User: The target is a polyketide cyclase/dehydrase/lipid transport protein from Actinomycetes.

Target sequence: MLSASLSMSTTIDAPPAVVWRVLTGLSDYGSWNPYYPRAEGDLAEGGTITLHAALPGGRSGVGRCRIRTVCPQEELRWTSHLFLPGIMDADHRFRLVRVESGRTRLEQDETLRGLLIPVAGNIVAQIRQGCEAMAEALRARAEEIPPDDLG

Starting minibinder: DEPESGVRYANYGGRDLRLEISEDDDRNSIEVYDEDDDLRLSLEVERLDDDEVVVTVSEDDGSVTFEGPRDVGEDVFFRVADFLKESLKR

All structures and outcomes here are computed predictions, with no experimental check.

Does S87I in the binder improve binding to the target?

Expert: No, the prediction is a regression. S87, in the binder's helix, only grazes target L84, while isoleucine packs against it. That added hydrophobic contact does not explain the loss. The starting design stays as the reference, the design each mutant is built on and compared with.

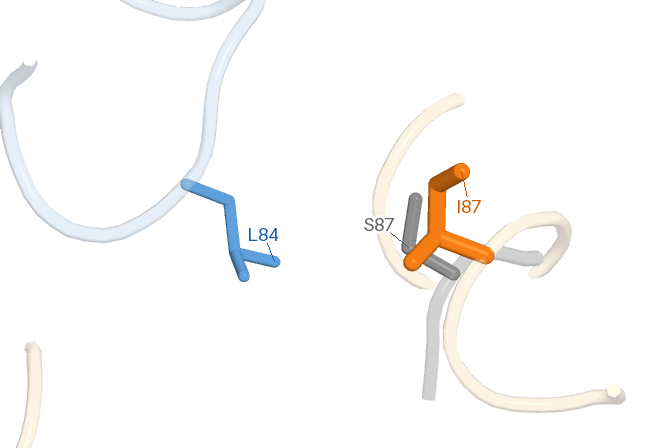
S87I is shown beside target L84, with the old side chain gray, the new one orange and target residues blue. Each close-up shows one of several predicted models, with close polar atoms joined by dashes; only those that persist from model to model count as bonds in the text.

User: Quick check on L41F: gain, loss or wash?

Expert: A large predicted gain. On the binder's third strand, leucine contacts only target F83, whereas phenylalanine reaches target L82, F83 and I87. The broader ring probably fits this hydrophobic loop more fully. This mutant becomes the reference.

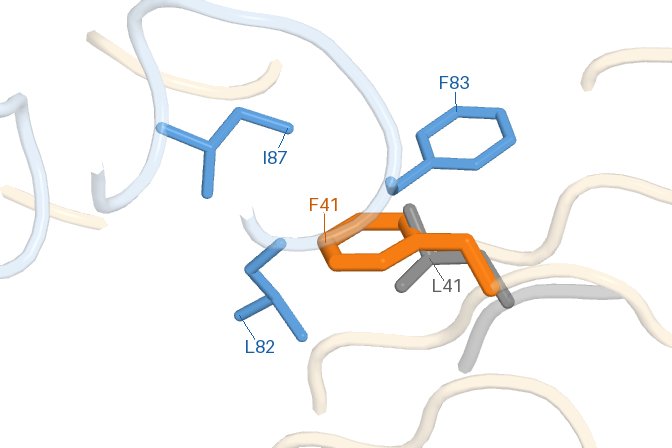
L41F is shown with target L82, F83 and I87.

User: Which way does affinity move with E59A, G62N, F66T and D75T together?

Expert: Upward, in the prediction. On the binder's fourth strand, E59 packs against target L82 and F83 and hydrogen-bonds to the latter's backbone; alanine keeps only L82. On the fifth strand, N62 reaches target L55, where glycine had no steady contact. T66 trades phenylalanine's packing on target V119, A120 and I123 for a hydrogen bond to the V119 backbone. Helix position 75 stays off the interface.

Binder L43, V55 and V64 also pick up target L116, V119 and N122, respectively, so the sheet may settle more closely. No single substitution can take the credit, and all four enter the reference.

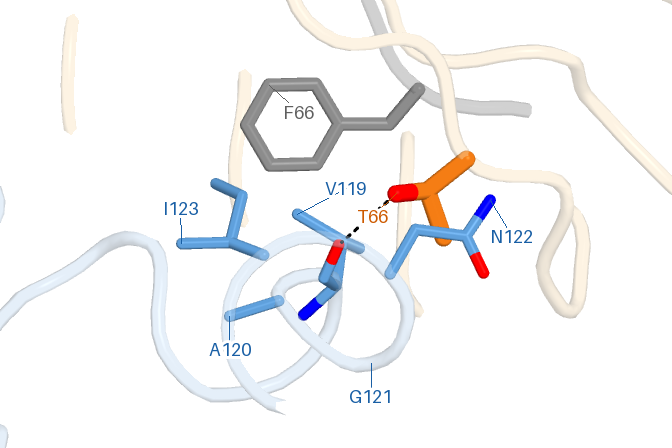
F66T is shown with target V119, A120, G121, N122 and I123.

User: What happens to binding if we go with L84D?

Expert: Predicted binding gets much weaker. L84 in the binder's helix rests against target F83, while aspartate makes no steady contact. A short, charged side chain is probably a poor neighbor for that ring. Binder Y12 and R15 gain contacts along the same target loop, but binder L43 and V76 both lose target L116. The reference stands.

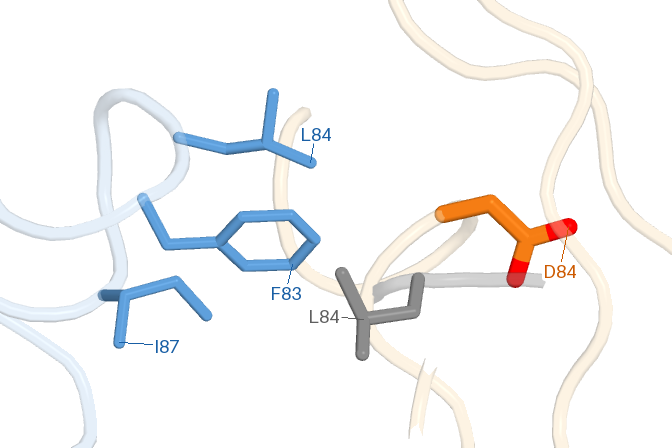
Binder L84D is shown with target F83, L84 and I87.

User: Would F41L, S63G and L88E loosen or tighten the binder's hold?

Expert: They are expected to loosen it greatly. The pose shifts, and binder position 41 loses target F83 and I87. The backbone hydrogen bond from binder S63 to target R59 disappears, as does the light touch of helix residue L88 on target L84. Losing the ring plausibly matters, but the three effects cannot be separated. None is kept.

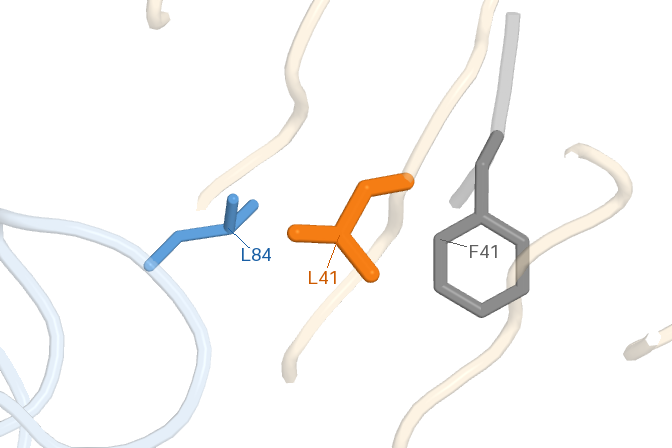
F41L is shown near target L84, with the old binder laid onto the new pose.

User: Tell me plainly whether F41L, T66L, V72I and L88I help or harm.

Expert: They harm predicted binding considerably. Binder L41 holds target F83 but loses I87. L66 exchanges threonine's hydrogen bond for packing on target L116, V119 and I123, while binder L43, V55 and V64 lose the contacts that arrived alongside T66. In the helix, I72 meets target P118 just as valine does, and I88 makes no steady contact. Bulk at 66 may crowd its neighbors, though that is not isolated here. The reference is unchanged.

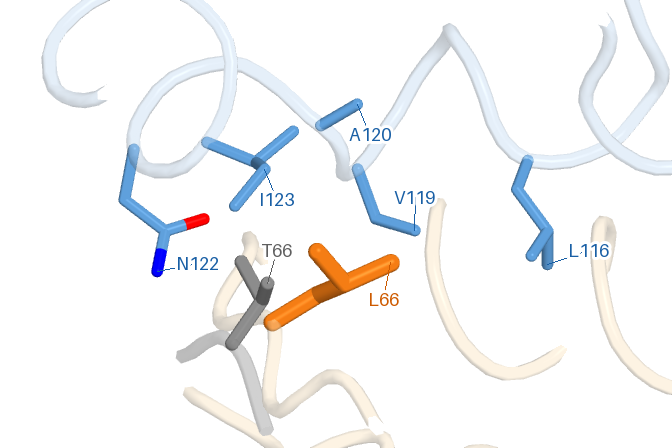
T66L is shown with target L116, V119, A120, N122 and I123, with the old binder laid onto the new pose.

User: Is the mutant with L17I, V76Q, F83I and L88A an improvement?

Expert: No, it is a large predicted regression. In the binder's helix, V76 covers target L116, P118 and V119, but polar glutamine retains only P118. Binder F83 spans target L84, I87 and L115, but isoleucine retains only L115. Binder loop position 17 loses target F83, and position 88 loses its slight contact with target L84. Thinner hydrophobic coverage is the likely cause, and the mutant is dropped.

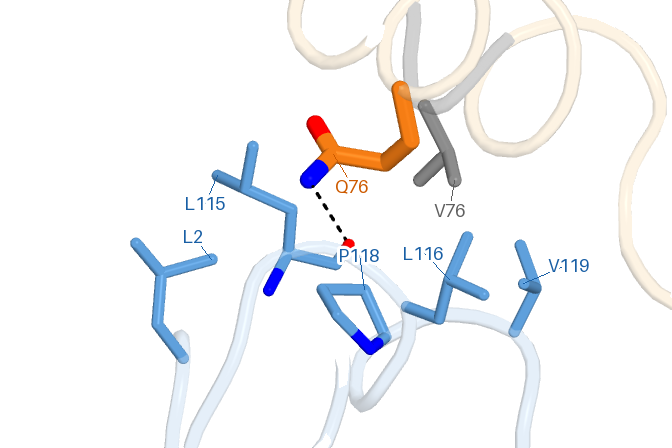
V76Q is shown with target L2, L115, L116, P118 and V119.

User: And R79A: gain, loss or wash?

Expert: A predicted wash. Arginine and alanine at this binder helix position both just brush target L115, so the long, charged side chain seems to contribute little. The reference keeps R79.

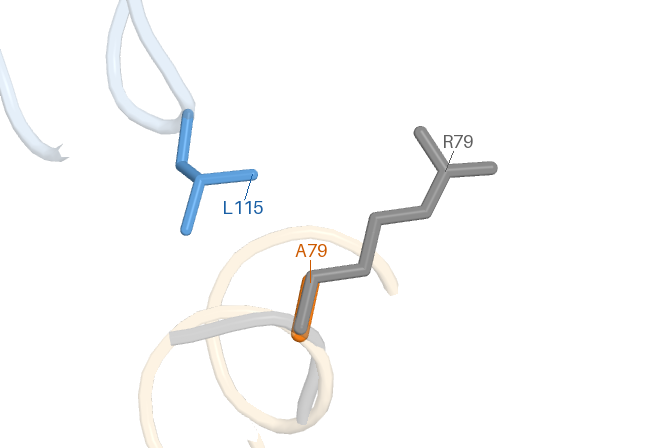
R79A is shown with target L115.

User: Which direction does affinity take with F41L alone?

Expert: Downward, as modelled. Leucine keeps target F83 but cannot reach I87. Binder L43 also loses target L116, and T66 switches from hydrogen bonding to packing at target V119. This isolates the value of F41, which stays. The drop is smaller than in the earlier combinations containing F41L, suggesting that their other substitutions add to the damage.

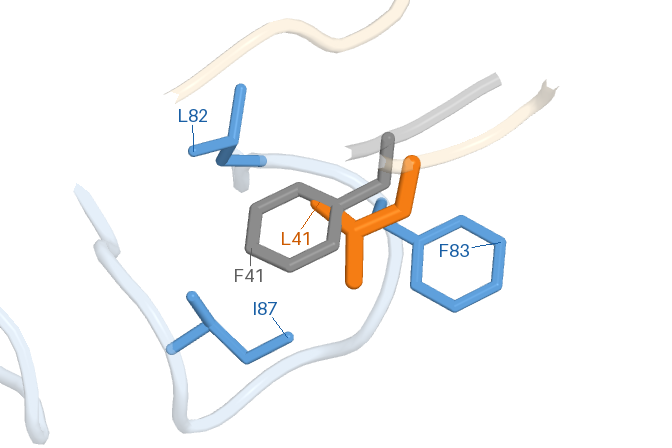
F41L is shown with target L82, F83 and I87.

User: What happens with F83Y in the binder?

Expert: Predicted binding is roughly unchanged. Tyrosine preserves the ring's contacts with target L84, I87 and L115 and adds a hydrogen bond to the backbone of target P85. That bond may only repay the cost of taking the hydroxyl out of water. The reference keeps phenylalanine.

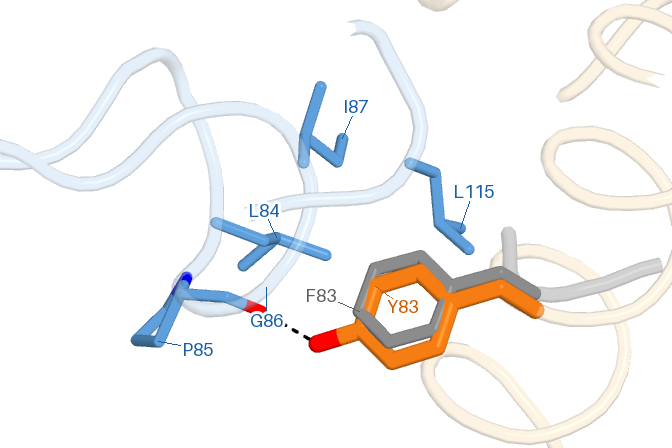
Binder F83Y is shown with target L84, P85, G86, I87 and L115.

User: Would R40E compromise the hold or strengthen it?

Expert: Neither; the modelled hold stays about the same. Both side chains on the binder's third strand pack against target F83, perhaps through their nonpolar stems, which would explain why reversing the charge matters so little. R40 remains.

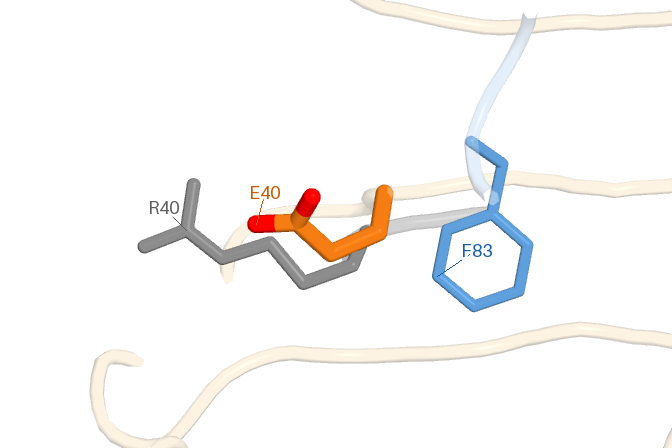
R40E is shown with target F83.

User: Do Y12I, V57F, V80M and F83I help or harm?

Expert: They harm, according to the prediction. Binder loop position 12 keeps target L84. On the fourth strand, F57 extends valine's contact with target L116 to L82, M88, V119 and A120, and in the helix M80 adds target I87 and L116 to L115. However, binder I83 gives up target L84 and I87 and only skims L115, while binder F41 loses target I87. The added bulk may disturb existing packing, or simply fail to make up for the missing ring at 83. The reference stands.

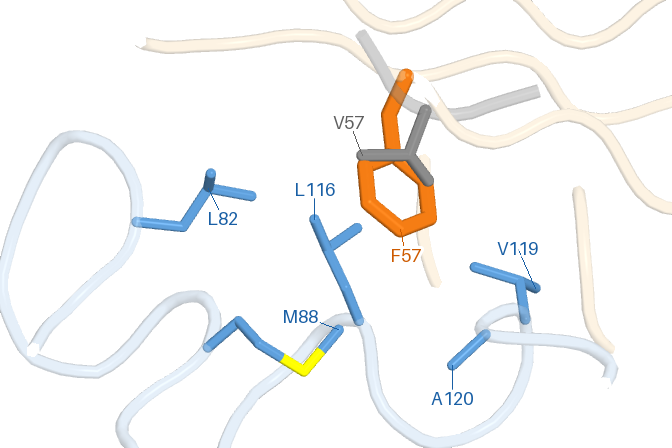
V57F is shown with target L82, M88, L116, V119 and A120.

User: Does combining F41L, V57A and R79Q improve binding?

Expert: No, predicted binding falls sharply. Binder position 41 again loses target I87, and A57 only grazes target L82 and L116, where valine sits against L116. Q79 brushes target L115 as arginine does. Since F41L alone costs less and position 79 tolerates alanine, shrinking V57 is a likely further cause. Nothing carries forward.

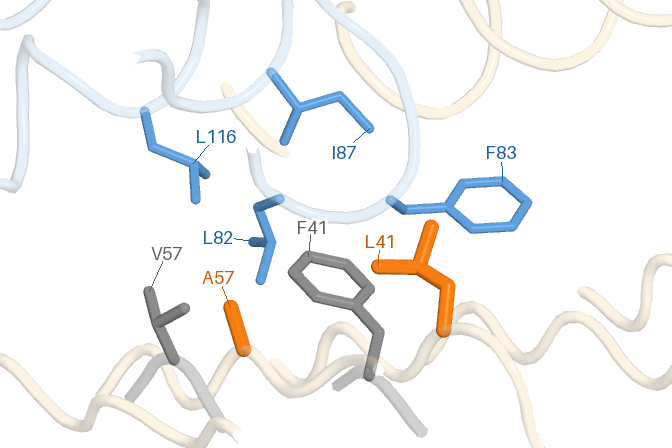
F41L and V57A are shown with target L82, F83, I87 and L116.

User: Gain, loss or wash for G13T, V64M and T65E?

Expert: A predicted gain. Binder loop position 13 has no steady target contact before or after. On the fifth strand, M64 keeps target I123 but loses N122, and E65 lacks the backbone hydrogen bond that T65 makes to target N122. Binder N62 gains a hydrogen bond to the backbone of target V62, and T66 moves from hydrogen bonding to packing at target V119. These mixed changes do not clearly explain the gain or single out a substitution. All three join the reference.

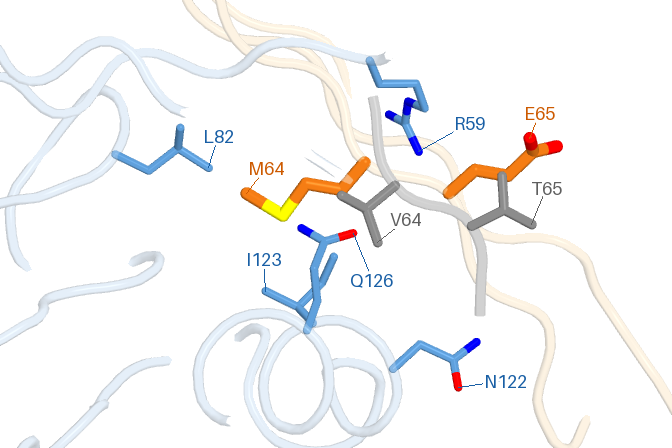
V64M and T65E are shown with target R59, L82, N122, I123 and Q126.

User: Where does affinity go with S58E?

Expert: Essentially nowhere, in the prediction. Neither serine nor glutamate at this position on the binder's fourth strand makes steady contact with the target, which fits the lack of effect. S58 stays.

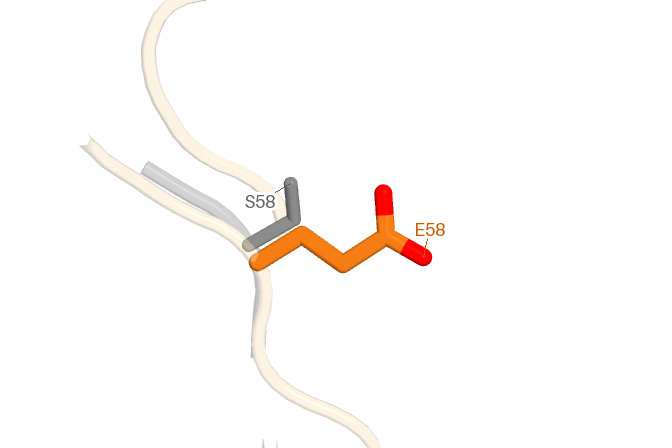
S58E is shown, with no target residue close enough to be drawn.

User: Which design is best overall, and what does this target want?

Expert: The best carries G13T, L41F, E59A, G62N, V64M, T65E, F66T and D75T. It is predicted to bind far better than the start, with a confidently modelled interface.

Final sequence: DEPESGVRYANYTGRDLRLEISEDDDRNSIEVYDEDDDLRFSLEVERLDDDEVVVTVSADDNSMETEGPRDVGETVFFRVADFLKESLKR

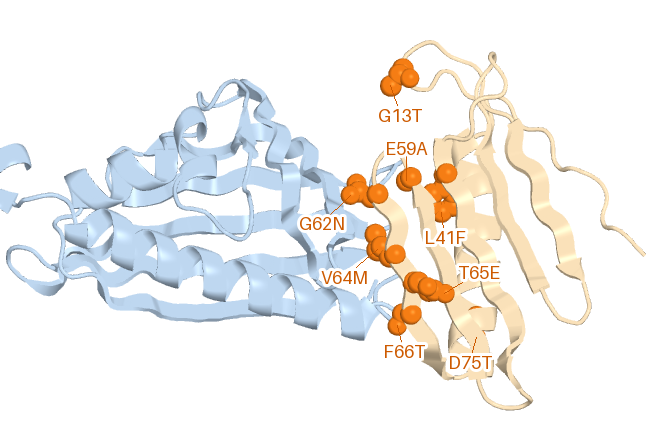
The final complex is shown with the target pale blue, the binder pale orange and side chains that differ from the start as orange spheres.

The predictions favor hydrophobic coverage of two target stretches, L82 to I87 and L115 to V119. For the first, the clearest preferences are phenylalanine at binder 41 and nonpolar leucine at binder 84, both against target F83. An aromatic ring at binder 83, phenylalanine or tyrosine, bridges the two stretches. Binder V55, V57, V72, V76 and V80 cover the second, though their individual importance is less certain.

At the edge, the favored design places binder M64 on target I123, hydrogen-bonds T66 to target N122 and N62 to the backbone of target V62, and pairs D61 with target R64 in a salt bridge. None of these is tested alone. Binder positions 40, 58 and 79 tolerate the charge changes tried.

The predictions argue against leucine at binder 41, aspartate at 84 and isoleucine at 87 and, on evidence from combinations only, against a polar residue at 76, alanine at 57 or losing the ring at 83. Extra contacts alone do not ensure better predicted binding.